User: What surface does this antibody Fv cover on its target, a winged helix-turn-helix transcriptional regulator from an Actinomycetes bacterium?

Target: MGDPSRLRILELLRGEGELAVGDLVARLGLAQPKVSNHLACLRWCGFVASRREQRAVYYRIPDKRVVDMLGLAHALLEDNEEHVAACCRIEER

Starting Fv: VH: QVQLQQSGPELVRPGASVKISCKASGYDVGYRSLNWVKQRPGQGLEWIGWIVIAYGTSKYNEKFKGKATLTVDKSSSTAFMQLSSLTSEDSAVYFCATSYNRALIYWGQGTTVTVSS VL: DIVMTQAAFSNPVTLGTSASISCRSSKSLVDSSGNNYLYWYLQRPGQSPQLLIYRASNRASGVPDRFSGSGSGTDFALRISRVEAEDVGVYYCGQGFEEPYTFGTGTKLELK

Structure prediction before any mutation:
């Protein structure tokens, strides 16, 4: 959950629904082995579930609480946009 | 609950370029693929490609590589499509549309591009 | 690319009767789980396309129950019971099975 790439995977699945590994690779611009490794970790932690098709594995967020948590986090960032931006600049030393 | 507002009509000459916009607002819009679709007068729909506003990544239908260039301004949540080397075959209505589970659910109002000598 | 084939016009219909619009794909759109990646859109005059049916047979939110989708694999149909004046427009089938996503050329629903 703290890895930026894992968060981005969850954001895509929340926003676009169920996606195959290749769909995630194309949208993230990351190498497929990296995306697959992140998905394995997310599945181990219960944040994503998979289903197999003949030539692809599709992923989704199975738990509504994960969907809601991402939505709440996004809403908080929008409400505090000015403060968050300033904070990030300070930490980028 | 997603809204897509497109820029107004464009009248341009052959050989020129045009850049049209699609401003997105609403739930999760930045994390969905924003698709561009071409409709020529009295004809069907052609998928041009998609762009993800949050990440700036894009993918094109091979047919439109070199014709269309997709970009974003993340701060304004606005996607852009530039069409280059315009010909009369580029005269069309262009839609932006978001997808969920591969369906194009929310559509902009369309932008008419007219290429006229 | 998957070719989606529709007739340009439906048989003209009388208000209150049923209409049926066919769509054929050049490749099967069903996955091993039985999901058909076939979608129906309506474009009323002067408007943007509107999603009617997703995954071949599921009505989108707010779509009246007089619209129903059927079919599997390569052959699909949209049925409109009790046609109303607001149903006039062009109906497109589209596939979401693989990129590039492709659409039929549209079938115009005409009233007698």
């Amino acid at each position: 959950m703290g890895d930026p790439s894992r968060l981005r995977i969850l954001e895509l699945l929340r926003g676009e629904g169920e996606l195959a590994v290749g769909d995630l690779v194309a949208r993230l611009g990351l190498a497929q082995p990296k995306v697959s490794n992140h998905l394995a970790c997310l599945r181990w932690c219960g944040f994503v579930a998979s289903r197999r098709e003949q030539r692809a594995v599709y992923y989704r967020i199975p738990d509504k609480r994960v969907v809601d948590m991402l939505g709440l986090a996004h809403a908080l960032l929008e409400d505090n946009e000015e403060h968050v931006a300033a904070c990030c600049r300070i930490e980028e030393r | 609950q997603v809204q897509l507002q497109q820029s107004g009509p464009e009248l341009v000459r052959p050989g020129a370029s045009v850049k049209i916009s699609c401003k997105a607002s609403g739930y999760d819009v930045g994390y969905r693929s924003l698709n561009w679709v071409k409709q020529r007068p009295g004809q069907g729909l052609e998928w041009i490609g998609w762009i993800v506003i949050a990440y700036g990544t894009s993918k094109y239908n091979e047919k439109f590589k070199g014709k269309a260039t997709l970009t974003v301004d993340k701060s304004s949540s606005t996607a852009f499509m530039q069409l280059s080397s315009l010909t009369s075959e580029d005269s069309a209505v262009y839609f932006c549309a978001t997808s969920y589970n591969r369906a194009l659910i929310y559509w902009g109002q369309g932008t008419t591009v007219t290429v006229s000598s | 690319d998957i070719v989606m084939t529709q007739a340009a016009f439906s048989n003209p219909v009388t208000l209150g009767t049923s209409a049926s619009i066919s769509c054929r794909s050049s490749k099967s759109l069903v996955d091993s789980s039985g999901n058909n990646y076939l979608y129906w859109y309506l474009q009323r005059p002067g408007q943007s396309p509107q999603l009617l049916i997703y995954r071949a047979s599921n009505r989108a939110s707010g779509v009246p129950d007089r619209f129903s989708g059927s079919g599997s694999g390569t052959d699909f149909a949209l049925r409109i019971s009790r046609v109303e004046a607001e149903d006039v427009g062009v109906y497109y089938c589209g596939q979401g099975f693989e990129e590039p996503y492709t659409f039929g050329t549209g079938t115009k629903l005409e009233l007698k």

Expert: The heavy chain covers a helical stretch from Arg8 to Glu16, the following loop, the helix bearing Asp23 and Arg27, and His74 and Tyr58. The light chain meets the strand residues Arg51 and Glu53.

Binder residues carry the label heavy or light, and unlabelled ones are the target's. Numbering is sequential along each chain. All structures and binding effects here are computed predictions, not laboratory measurements. Each mutant is built on and compared with the template, the best design so far.

User: What does heavy Thr57Glu do in CDR-H2?

Expert: This mutant ranks far worse. Heavy Thr57 rests against Arg27 and hydrogen-bonds to its backbone, whereas the mutant cannot be placed reliably on the target. A longer, negative side chain may be unwelcome beside backbone carbonyls.

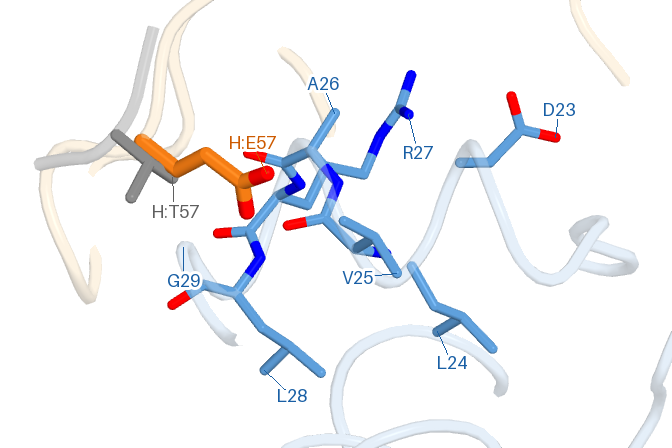
Heavy Thr57Glu is overlaid on the template's pose near Arg27, with the old side chain gray, the new one orange and target residues blue. Each close-up shows one of several predicted models, with close polar atoms joined by dashes; a bond that most other predictions lack is treated as absent in the text.

User: And heavy Arg102Pro, in CDR-H3?

Expert: Predicted affinity decreases. Heavy Arg102 forms a salt bridge with Asp23 and both touches and hydrogen-bonds to Tyr58. Proline, lacking charge and hydrogen-bond donors, keeps no lasting contact, which probably explains the loss.

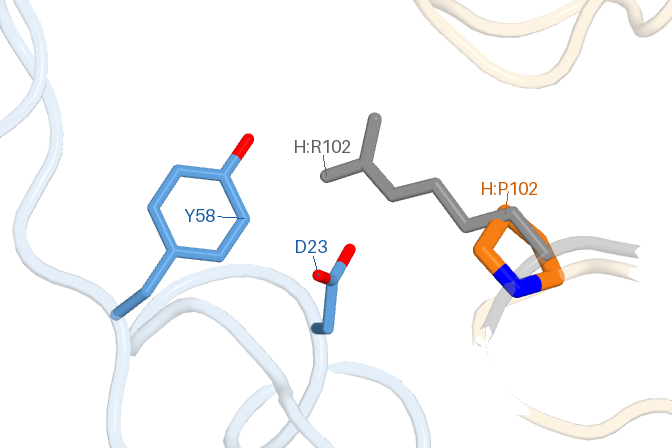
Heavy Arg102Pro is shown with Asp23 and Tyr58.

User: How does heavy Ser33Arg fare in CDR-H1?

Expert: It is predicted to impair binding severely. Heavy Ser33 hydrogen-bonds to Glu16 through both backbone and side chain, and also to Arg27. No trustworthy arrangement emerges with arginine, which is probably too bulky for this spot.

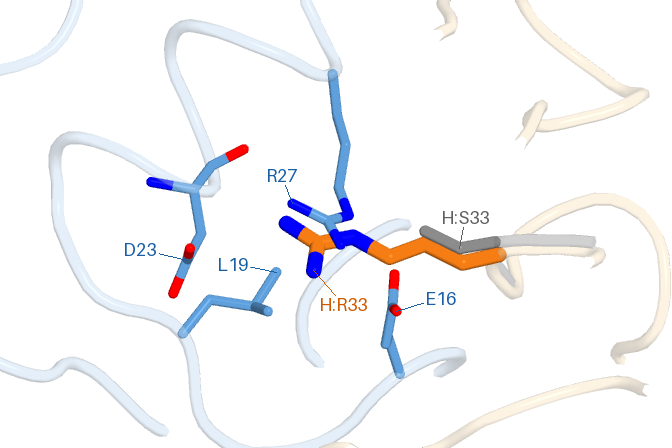
Heavy Ser33Arg is overlaid on the template's pose near Glu16 and Arg27.

User: What about heavy Ser99Phe, in CDR-H3?

Expert: Predicted binding is essentially unchanged, so the template stays. The serine's hydrogen bond to Glu16 gives way to a ring that only grazes Gly15, Glu16 and Arg27, and heavy Asp28 stops leaning on Arg14. That hydrogen bond appears dispensable.

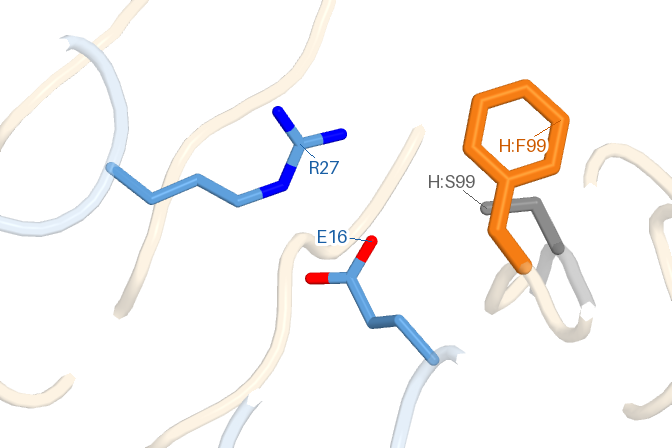
Heavy Ser99Phe appears with Glu16 and Arg27.

User: What happens with heavy Arg32Gln, in CDR-H1?

Expert: It ranks better and becomes the template. The arginine touches Gly15 and hydrogen-bonds to its backbone; the glutamine lies against both Gly15 and Glu16. Heavy Asp28 again loses its packing against Arg14. A shorter, neutral side chain may fit this helix end more comfortably.

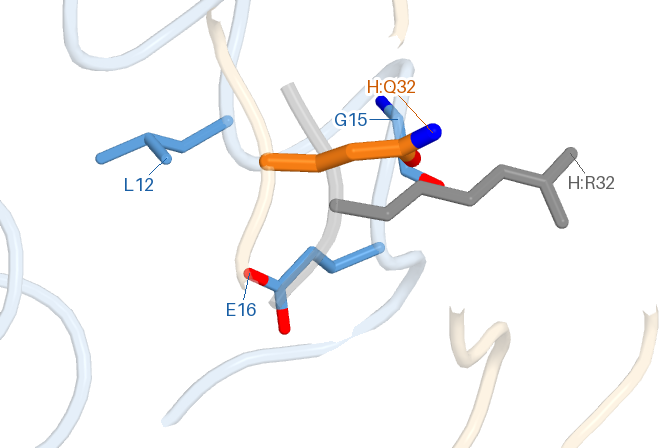
Heavy Arg32Gln is shown with Leu12, Gly15 and Glu16.

User: And heavy Asn101Tyr, in CDR-H3?

Expert: Predicted binding is reduced. The backbone-to-backbone bond with Glu16 survives, but the side-chain hydrogen bond moves from the backbone of Glu18 to that of Gly17, and the ring touches both. Heavy Ser99 bonds to Glu16, while light Arg55 pairs with Glu18 but nears the like-charged Arg51. That repulsion, or losing the asparagine's bond, may outweigh the gains.

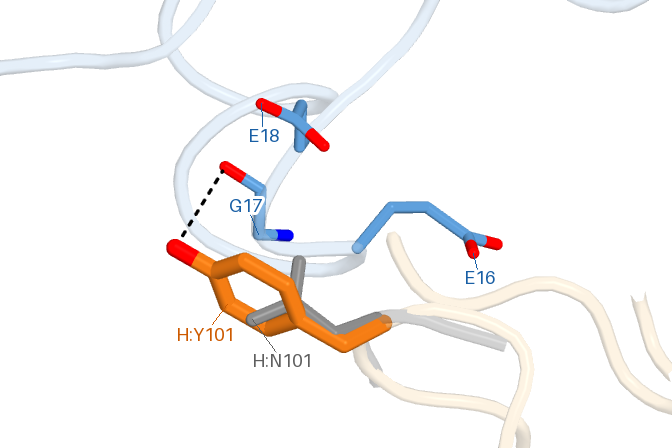
Heavy Asn101Tyr appears with Glu16, Gly17 and Glu18.

User: What does heavy Ser99Asp do?

Expert: Predicted affinity decreases sharply. In this template the serine only brushes Gly15 and Glu16. Aspartate puts a negative charge beside Glu16, so repulsion is the likely cause.

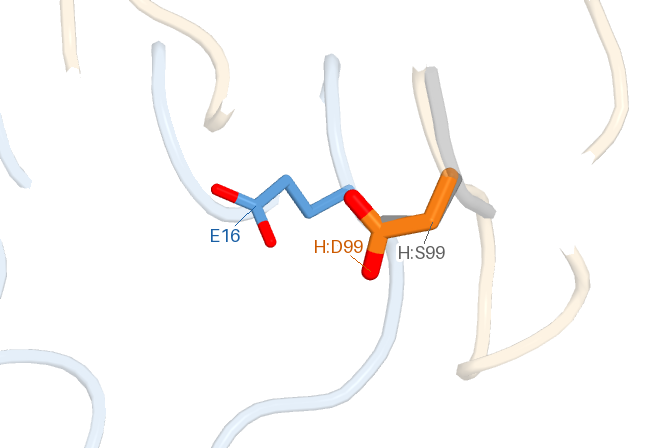
Heavy Ser99Asp is shown with Glu16.

User: How about heavy Val29Ile, in CDR-H1?

Expert: It ranks about the same and is not kept. Neither side chain makes a stable contact with the target, so the extra carbon seems to matter little.

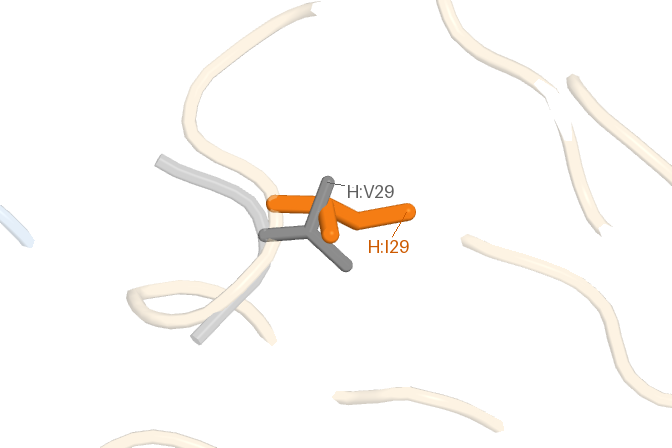
Heavy Val29Ile is shown with no target residue near enough to draw.

User: And heavy Ser33Thr?

Expert: This swap is expected to reduce affinity. Threonine keeps the serine's bonds to Glu16, presses against it and bonds to Arg27, which the serine no longer does in this template. Heavy Asp28 regains packing with Arg14, and heavy Ser99 bonds to Glu16. These gains do not explain the decline, though the added methyl may crowd the site.

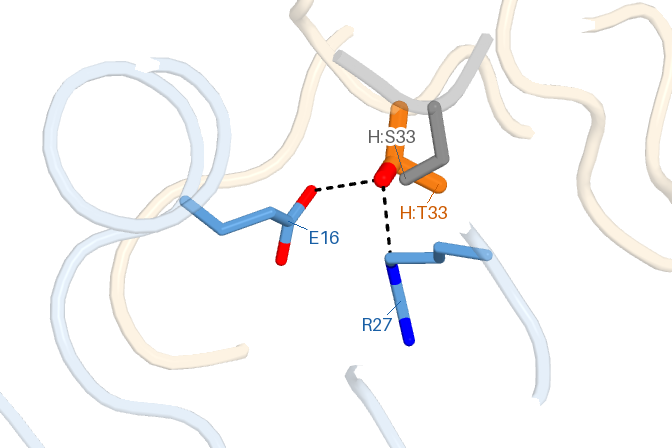
Heavy Ser33Thr appears with Glu16 and Arg27.

User: What comes of heavy Asp28Ser, in CDR-H1?

Expert: Predicted affinity increases, and the swap joins heavy Arg32Gln in the template. The aspartate forms a salt bridge with Arg14 but sits near the negative Glu11. Serine instead touches His74, and heavy Tyr27 reaches Leu77, while heavy Tyr31 leaves His74 and heavy Tyr55 leaves Leu12. Less repulsion and the new packing may be worth more than the salt bridge.

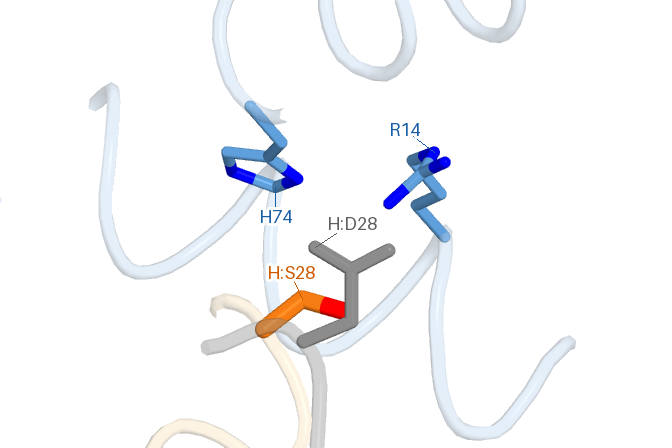
Heavy Asp28Ser is shown with Arg14 and His74.

User: How does heavy Ser99Arg compare?

Expert: It ranks far worse. Where serine skims the surface, arginine forms a salt bridge with Glu16 but approaches the positive Arg27. Despite gains elsewhere, including a salt bridge from heavy Arg102 to Glu53, heavy Tyr27 loses Leu77 and its backbone bond to Glu78, and heavy Ser28 loses His74. With both Glu16 and Arg27 nearby, either charge seems to meet repulsion here.

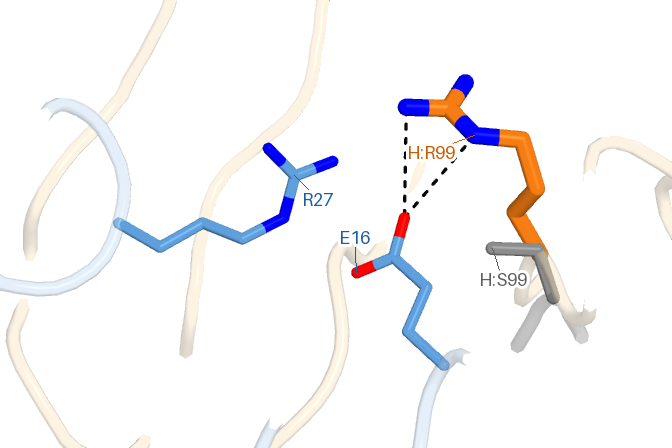
Heavy Ser99Arg appears with Glu16 and Arg27.

User: What about heavy Gln32Asn?

Expert: It is predicted to impair binding. Both amides lie against Gly15 and Glu16, and heavy Ser33 gains a bond to Arg27, so the contacts offer no clear reason. Glutamine's extra reach may fit better.

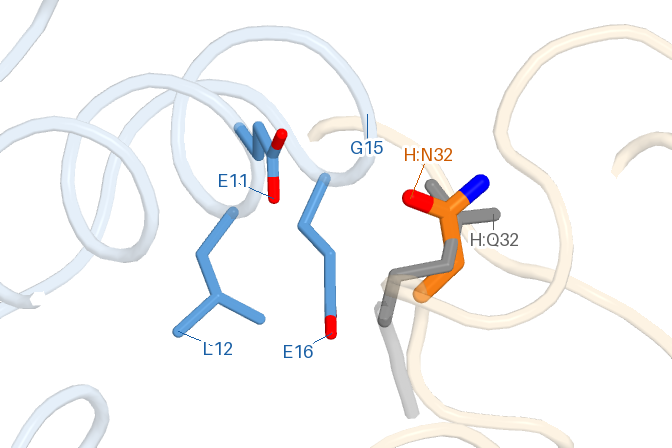
Heavy Gln32Asn is shown with Glu11, Leu12, Gly15 and Glu16.

User: And heavy Thr57Ser?

Expert: Predicted binding is greatly reduced. Serine retains both the packing and the backbone bond with Arg27, while heavy Ser33 gains a bond to Arg27 and heavy Tyr55 touches Leu12. The contacts leave the drop unexplained; perhaps the smaller side chain fills the space less well.

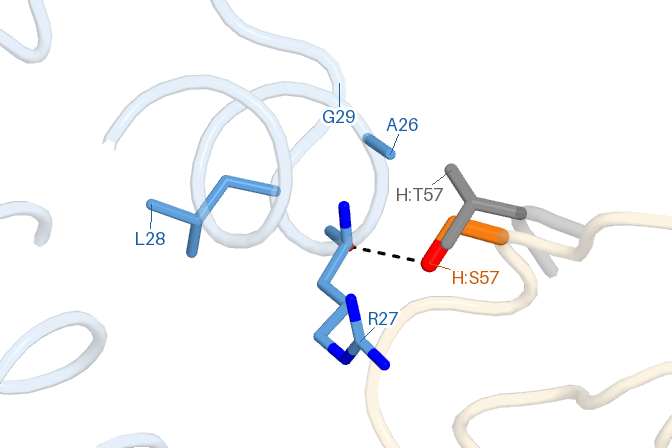
Heavy Thr57Ser appears with Ala26, Arg27, Leu28 and Gly29.

User: What does heavy Ser28Asn do?

Expert: The mutant ranks worse. Asparagine touches Arg14 instead of His74. Heavy Tyr27 also turns to Arg14, giving up Leu77 and its backbone bond to Glu78, and heavy Gln32 loses Glu16. This suggests that serine helps the loop settle against the His74 helix.

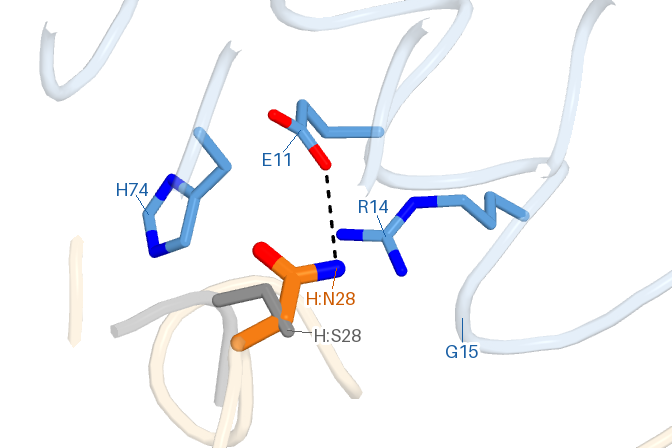
Heavy Ser28Asn is shown with Glu11, Arg14 and His74.

User: How does light Tyr37Ala fare, in CDR-L1?

Expert: It is expected to reduce affinity substantially. The tyrosine hydrogen-bonds to Arg51, whereas alanine has no persistent contact, and heavy Arg102 also loses its bond to Tyr58. New bonds from heavy Gln32 to Gly15 and heavy Ser33 to Arg27 apparently cannot compensate.

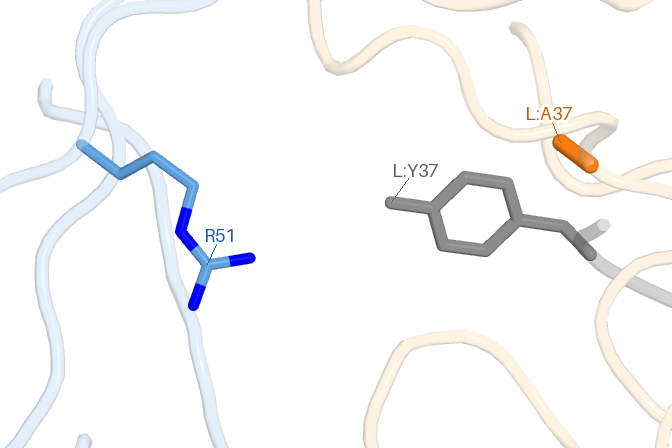
Light Tyr37Ala appears with Arg51.

User: And heavy Tyr31Lys, in CDR-H1?

Expert: Predicted binding is improved, making this mutant the template. Tyrosine simply rests against Glu11; lysine keeps that contact and adds a salt bridge, the likely source of the gain. Heavy Gln32 also bonds to the backbone of Gly15, although light Glu99 comes near the like-charged Asp23.

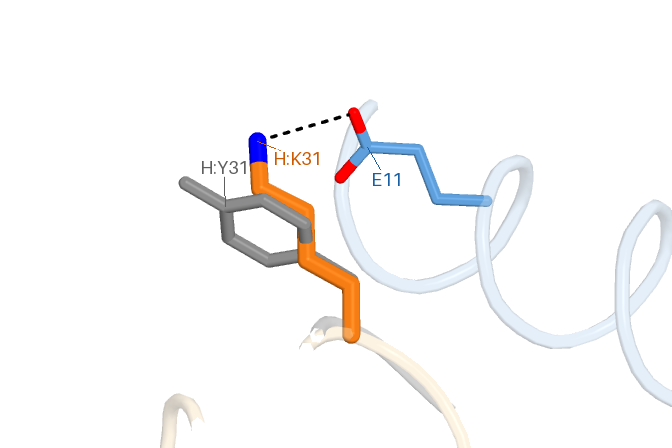
Heavy Tyr31Lys is shown with Glu11.

User: What happens with heavy Thr57Asn?

Expert: Predicted affinity holds roughly steady, so threonine stays. Asparagine preserves the contacts with Arg27 and adds a bond to the backbone of Leu28, without evident benefit. A neutral polar residue larger than serine seems sufficient.

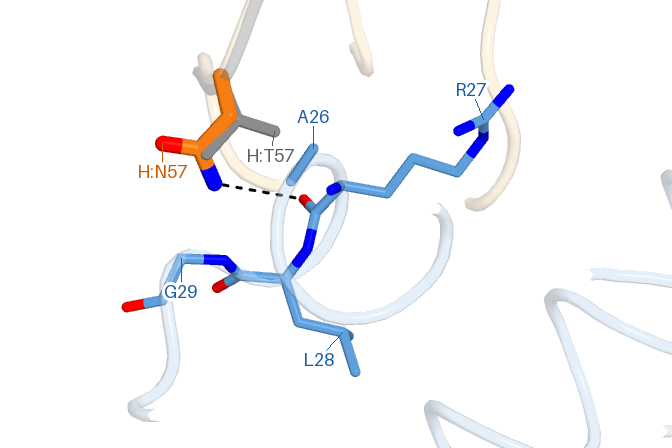
Heavy Thr57Asn appears with Ala26, Arg27, Leu28 and Gly29.

User: What about light Leu29Val, in CDR-L1?

Expert: Predicted binding is about unchanged, and the template stays. Neither leucine nor the smaller valine engages the target consistently.

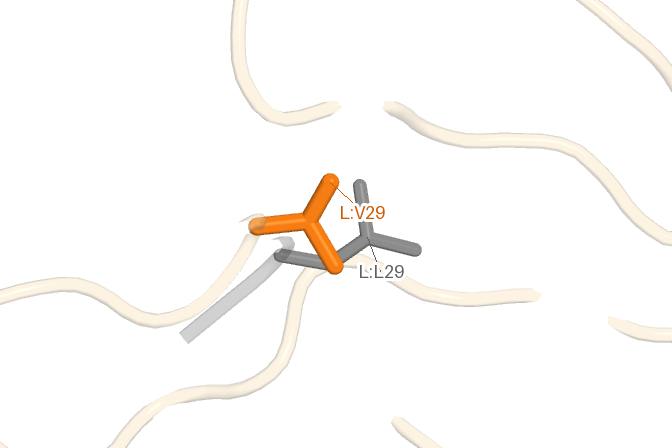
Light Leu29Val is shown with no target residue close enough to draw.

User: Which design ranks best overall?

Expert: The one carrying heavy Asp28Ser, heavy Tyr31Lys and heavy Arg32Gln, all in CDR-H1. It ranks far better than the start, with moderate confidence in its predicted interface.

Its sequence: VH: QVQLQQSGPELVRPGASVKISCKASGYSVGKQSLNWVKQRPGQGLEWIGWIVIAYGTSKYNEKFKGKATLTVDKSSSTAFMQLSSLTSEDSAVYFCATSYNRALIYWGQGTTVTVSS VL: DIVMTQAAFSNPVTLGTSASISCRSSKSLVDSSGNNYLYWYLQRPGQSPQLLIYRASNRASGVPDRFSGSGSGTDFALRISRVEAEDVGVYYCGQGFEEPYTFGTGTKLELK

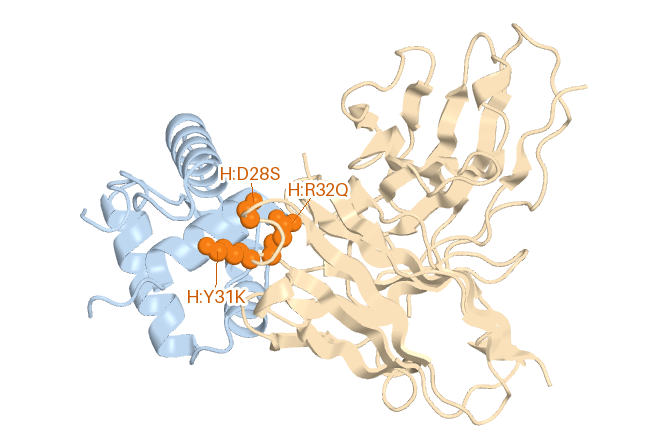
The final complex shows the target in pale blue, the binder in pale orange and side chains differing from the start as orange spheres.

User: What does this target want from a binder?

Expert: The predictions favor a small, neutral serine at heavy 28 beside His74, a positive lysine at heavy 31 facing Glu11, and glutamine at heavy 32 over Gly15 and Glu16. They favor keeping the hydrogen bonds from heavy Ser33 to Glu16, heavy Asn101 to the Glu18 backbone, heavy Arg102 to Tyr58 and light Tyr37 to Arg51, with threonine or asparagine at heavy 57 against Arg27. Heavy Tyr27, heavy Trp50, heavy Tyr55 and heavy Tyr100 supply aromatic packing, though no swap tests them.

They disfavor either charge at heavy 99, enlarging heavy 33, glutamate or serine at heavy 57, and asparagine at heavy 28 or heavy 32. An added salt bridge or hydrogen bond does not ensure higher predicted affinity, so size and neighboring charges need weighing too.